Nanobody design against a bacterial DUF433 domain-containing protein

The target is a bacterial DUF433 domain-containing protein: MDEQELIERYIDLETDRYPGGRADARLREYGVPVWALIGQLRALDGNVDELARDYELPREAVEAALGYYRCNKEYIDARLLLNSA

The starting nanobody, numbered sequentially along its chain, is: QVQLVESGGGLVQAGGSLRLSCAASRSDVNLIDMGWYRQAPGKQRELVADINDLGETAYADSVKGRFTIARDNAKNTAYLQMNSLKPEDTAVYYCNALERSSFPRNLWGQGTQVTVSS

All structures and outcomes here are computed predictions, and none has been confirmed by experiment.

The first candidate makes the binder replacements E56T+Y59F+F103Q. E56 rests on target P19, Y59 grazes target R17, and F103 lies against target Q40, D54 and Y55. Where these replacements are made, predicted affinity falls sharply. No reliable pose emerges, so contacts cannot apportion the loss, and the starting design remains the parent sequence.

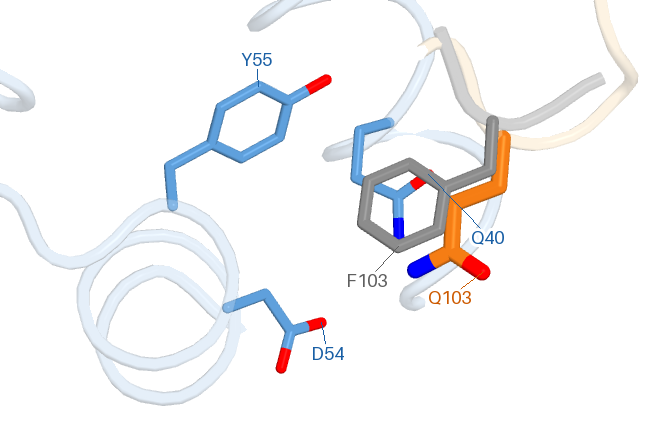
F103Q beside target Q40, D54 and Y55, with the old side chain gray, the new one orange and target residues blue. Dashes in these pictures mark polar contacts in a single prediction; the text counts only contacts that most of the models share.

Next is D50E+A58S+F103Y. In CDR2, D50 forms a salt bridge with target R26 and A58 touches target R17 and Y18. These replacements appear to leave predicted affinity lower. E50 keeps the bridge and S58 hydrogen-bonds to the target R17 backbone, but Y103 trades target D54 and Y55 for A43, a possible source of the loss.

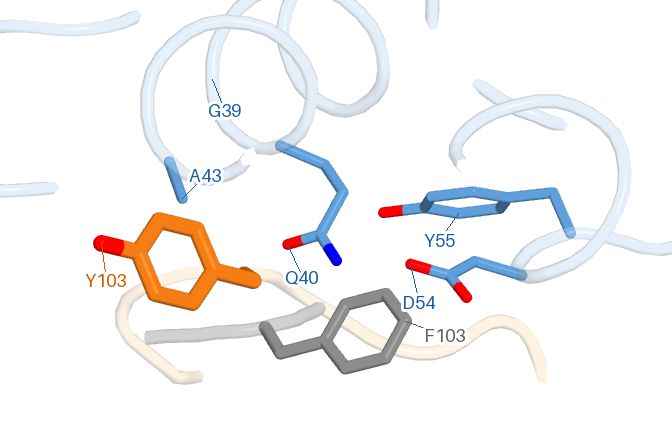
F103Y with target Q40, A43, D54 and Y55.

In I32L+L54R+Y59M, only CDR1 residue I32 starts with a firm contact, on target W35. The predicted verdict on binding is an improvement, and this becomes the parent sequence. L32 still meets target W35, R54 has no lasting partner, and M59 only brushes target R17. The contacts do not explain the gain.

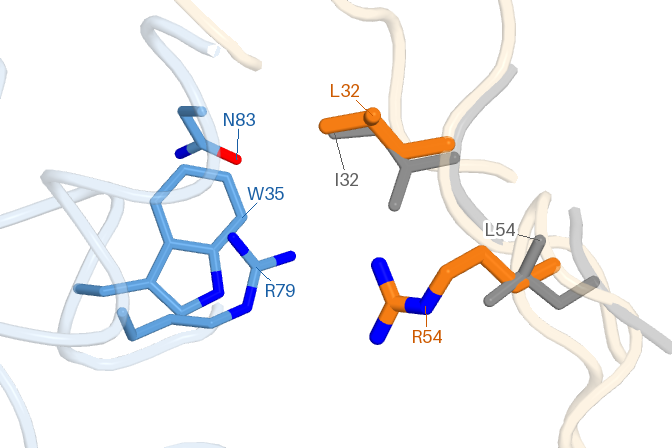
I32L+L54R with target W35, R79 and N83.

D33N+E56D+M59Q alters the CDR1 salt bridge to target R26, the contact with target P19 and the glancing one with target R17. The combination greatly hurts modelled binding. D56 and Q59 keep their partners, but neutral N33 hardly reaches target R26, and binder R105 loses a hydrogen bond to the target D54 backbone. The missing charge pair is a plausible cause, though not isolated.

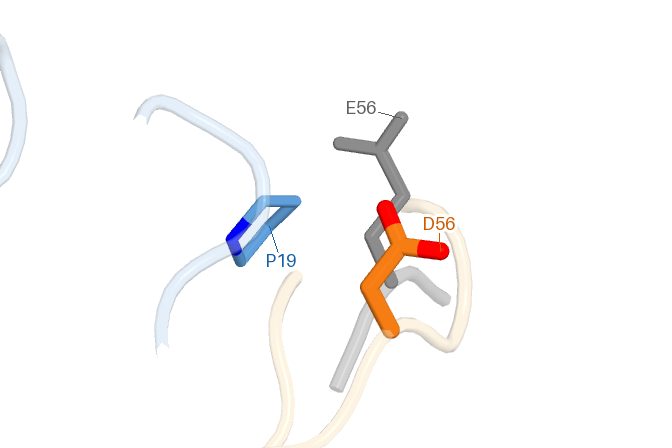
E56D beside target P19.

D50Y+A58T+R105E changes the other bridge to target R26, the alanine on target R17 and Y18, and the arginine bonded to target D54. With these replacements, expected affinity drops steeply. T58 retains its neighbours, Y50 touches target R26 without a charge pair, and E105 finds no stable contact. Binder F103 also leaves target D54 and Y55, so several losses may add up.

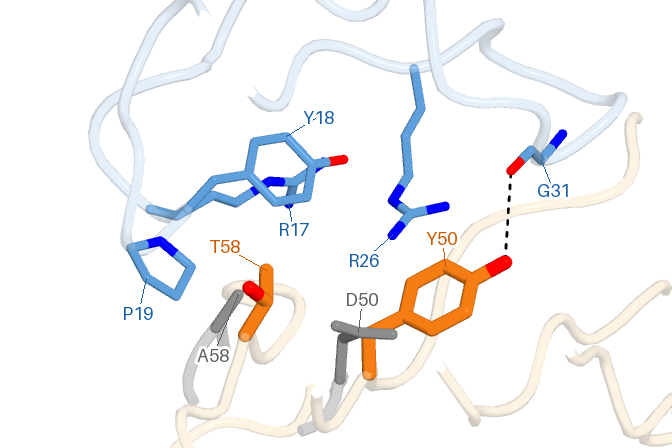
D50Y+A58T with target R17, Y18, P19 and R26.

A58Y alone puts a large ring where a methyl group meets target R17 and Y18. It would seem to leave computed affinity far lower. The binder can no longer be placed with confidence, suggesting that tyrosine fits poorly among the present neighbours.

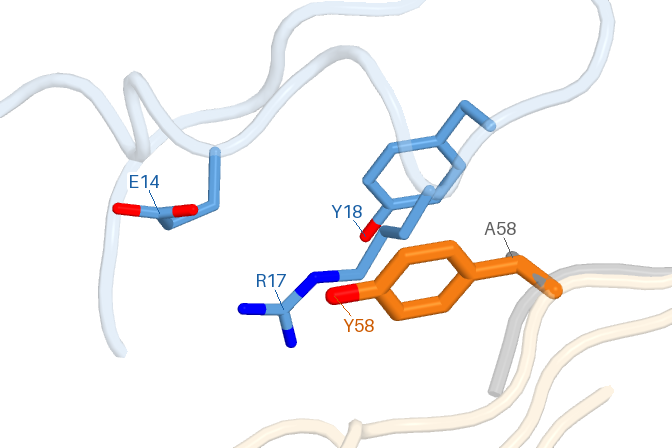
A58Y laid onto the parent sequence's pose, near target E14, R17 and Y18.

E56T alone substitutes a short, branched side chain for the glutamate on target P19. The verdict is much weaker predicted binding, with no dependable pose. Glutamate's reach or charge may matter here, and this replacement could account for much of the first candidate's loss.

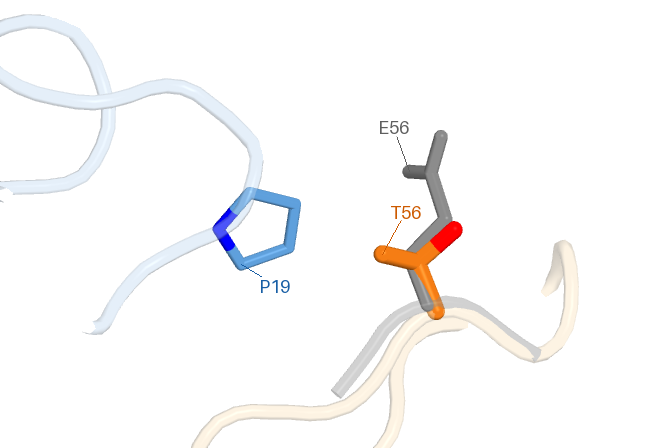
E56T beside target P19.

P104I replaces a CDR3 proline that leans on target W35 and hydrogen-bonds through its backbone to target Y55. It greatly helps predicted binding and joins the parent sequence. I104 keeps both contacts and adds target A36, probably covering this nonpolar patch more fully. Binder Y37 regains target G31 and binder N106 bonds to the target Y30 backbone, although binder L32 and L98 leave target W35 and binder R105 loses its bond.

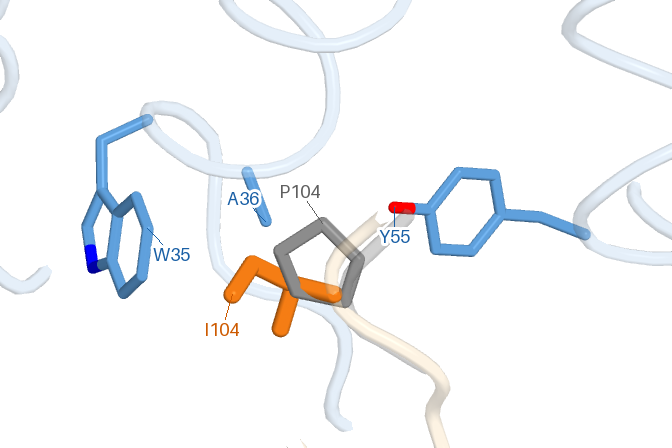
P104I with target W35, A36 and Y55.

In D53N+T57I+L98W, D53 has no consistent partner, T57 skims target R17 and P19, and L98 sits on target P33. Where these are replaced, modelled affinity plunges. W98 spreads across target V32, P33, W35, A36 and Y55, but the pose shifts, binder F103 loses target D54 and Y55, and binder N106 loses its hydrogen bond. The bulky indole may gain its contacts at the expense of more useful ones.

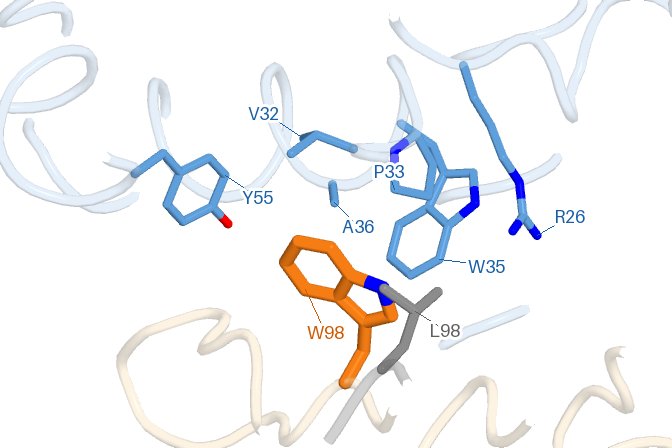
L98W among target V32, P33, W35, A36 and Y55.

E56I makes the side chain on target P19 purely nonpolar. This seems to leave predicted affinity lower. I56 still touches that proline, so contact alone is apparently insufficient. As with threonine, lost charge or branching near the backbone could be responsible.

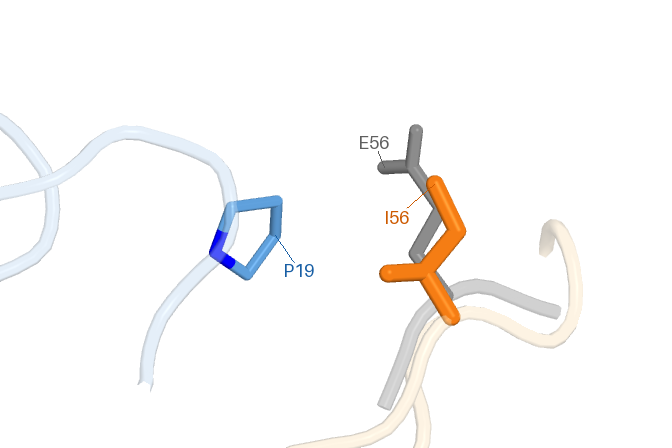
E56I beside target P19.

T57M+R100H+N106L changes two marginal positions, T57 near target R17 and P19 and R100 near target N83, along with N106, which bonds to the target Y30 backbone and touches target V32. The computed verdict is much worse binding. M57 and H100 stay marginal, while L106 keeps target V32 but has no side-chain group for hydrogen bonding. That loss may contribute, as may binder F103 slipping off target D54.

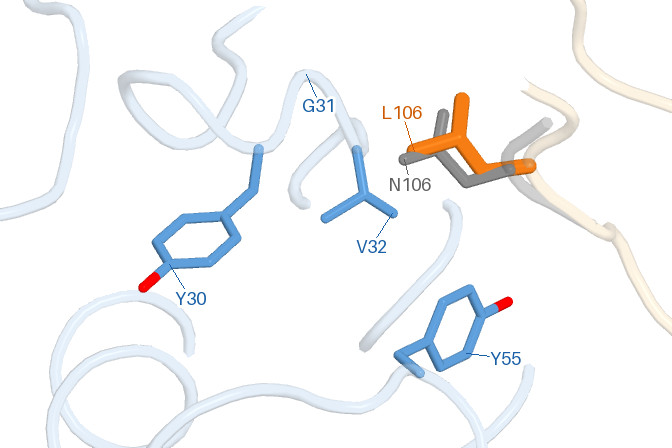
N106L with target Y30, G31, V32 and Y55.

A58T+F103I+I104P alters the alanine on target R17 and Y18, the ring on target Q40, D54 and Y55, and the isoleucine on target W35 and A36. Together they badly hurt expected binding. T58 adds a hydrogen bond to the target R17 backbone, but I103 reaches only target Q40 and A43, and P104 gives up target A36. Restoring proline probably explains part of the fall, given the result for P104I alone.

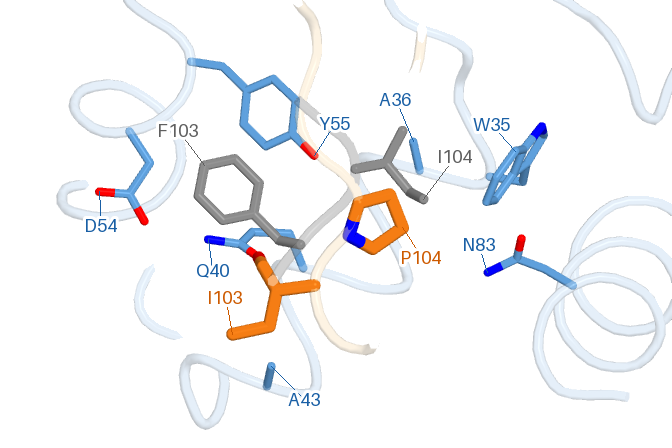
F103I+I104P with target W35, A36, Q40, A43, D54 and Y55.

A58Y is now made in the parent sequence carrying I104, where the alanine still meets target R17 and Y18. With it, predicted affinity falls a long way. This time Y58 is placed against both residues, and its contacts offer no explanation for the loss.

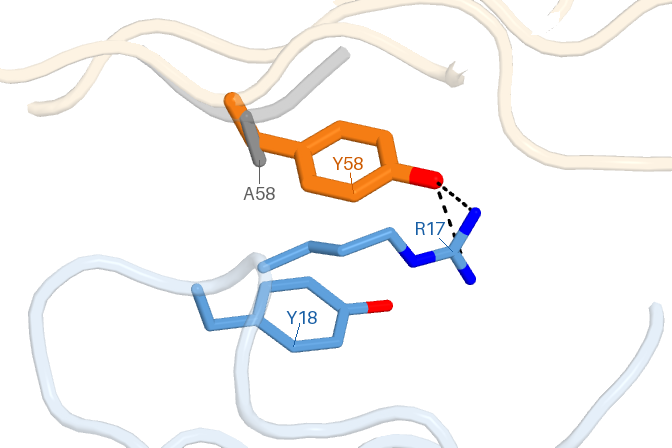
A58Y beside target R17 and Y18.

D50F+D53N+A58Y combines that tyrosine with replacements of the aspartate bridging target R26 and of an aspartate without a steady partner. The set appears to leave modelled affinity higher, and it becomes the parent sequence. F50 lies against target Y18, P19 and R26, Y58 meets target R17 and Y18, and N53 stays free. The binder's M59 backbone bonds to target R17, and its L32 returns to target W35, though its D33 now sits near the like charge of target D24. Since A58Y alone is unfavorable, the two rings may work as a pair, but a role for N53 cannot be excluded.

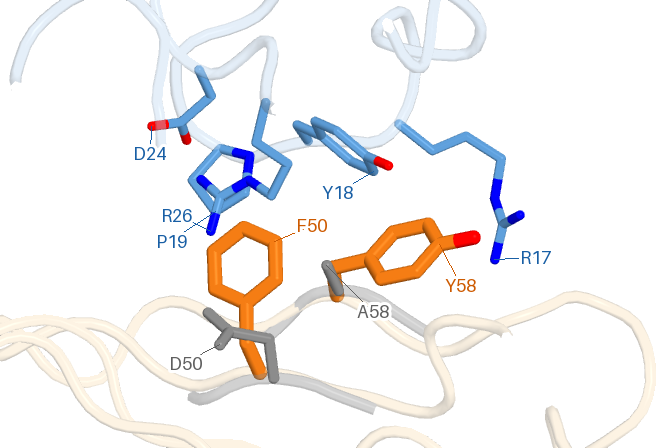
D50F+A58Y with target R17, Y18, P19, D24 and R26.

F50W+Y58E+F103L replaces both rings on the target's R17 to P19 loop and the ring on target Q40, D54 and Y55. The verdict on predicted binding is a large decline, and no trustworthy pose is found. Crowding at binder position 50 or lost aromatic packing at the other two could contribute.

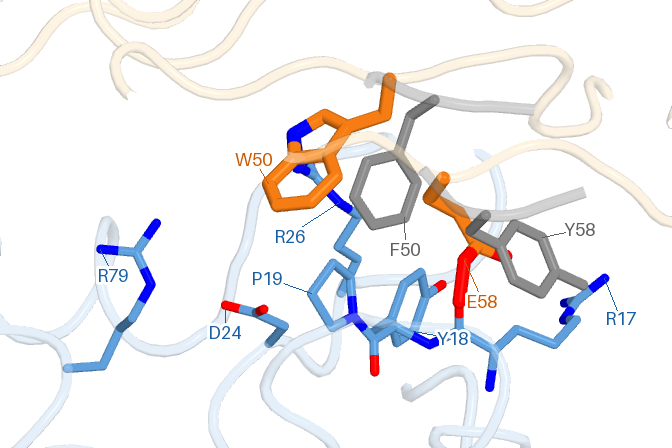
F50W+Y58E with target R17, Y18, P19 and R26.

D33Q+F103D+N106G changes the remaining bridge to target R26, the same CDR3 ring, and the asparagine on target Y30 and V32. These replacements severely hurt computed binding and leave the pose uncertain. Removing three interactions at once may be too much, and D103 could also repel target D54.

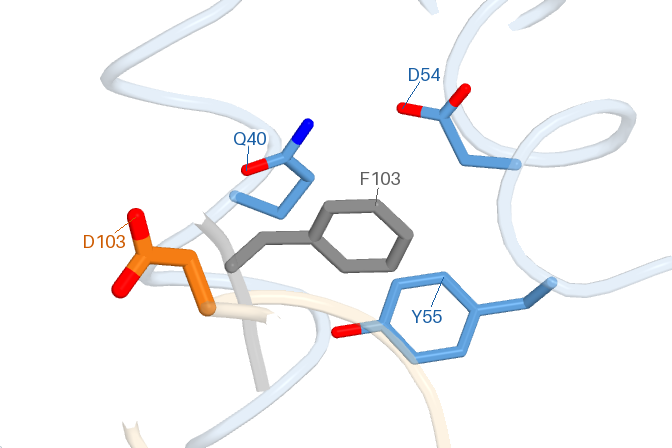
F103D laid onto the parent sequence's pose, near target Q40, D54 and Y55.

F103Q alone exchanges the ring on target Q40, D54 and Y55 for a flexible amide. Where it is made, predicted affinity declines. Q103 hydrogen-bonds to target Q40 and touches target A43 but abandons the other two, while binder M59 and D61 lose their bonds to target R17. The new polar contacts apparently do not compensate.

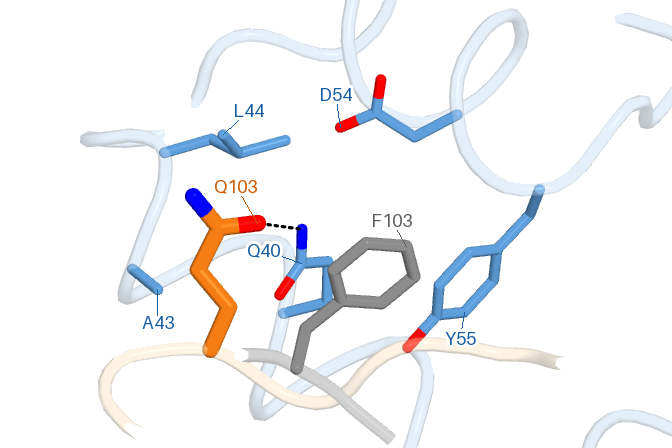
F103Q with target Q40, A43, D54 and Y55.

The best design overall carries I32L+D50F+D53N+L54R+A58Y+Y59M+P104I. It has a confidently modelled interface and is predicted to bind far better than the start: QVQLVESGGGLVQAGGSLRLSCAASRSDVNLLDMGWYRQAPGKQRELVAFINNRGETYMADSVKGRFTIARDNAKNTAYLQMNSLKPEDTAVYYCNALERSSFIRNLWGQGTQVTVSS

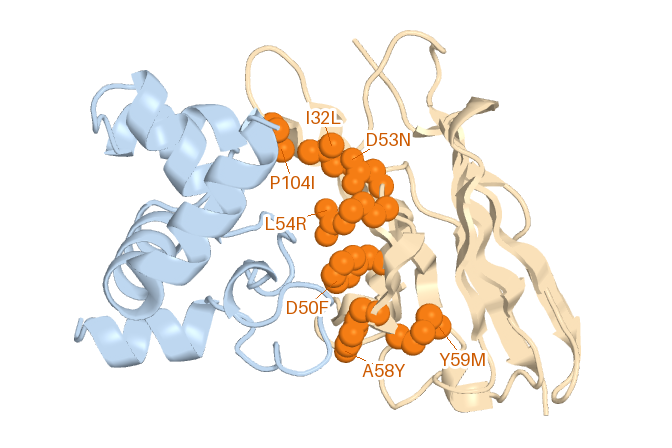
The final complex, with the target pale blue, the binder pale orange and side chains that differ from the start as orange spheres.

The predictions favor a CDR3 with nonpolar side chains against the target's helices: isoleucine at 104 on target W35 and A36, and phenylalanine at 103 on target Q40, D54 and Y55. In CDR2 they favor glutamate at 56 beside target P19. Single replacements support all three. Evidence from combinations favors binder F50 and Y58 together around target Y18, binder D33 paired with target R26, and binder N106 bonded to the target Y30 backbone. Framework residues Y37, Q44, R45 and W108 cover target E29 to G31, but alternatives there are untested.

The predictions argue against introducing Y58 alone, shortening or neutralizing binder E56, and restoring proline at 104. Less certainly, they disfavor tryptophan at binder positions 50 or 98, and changes that draw binder residue 103 away from target D54 and Y55, even when new contacts appear elsewhere.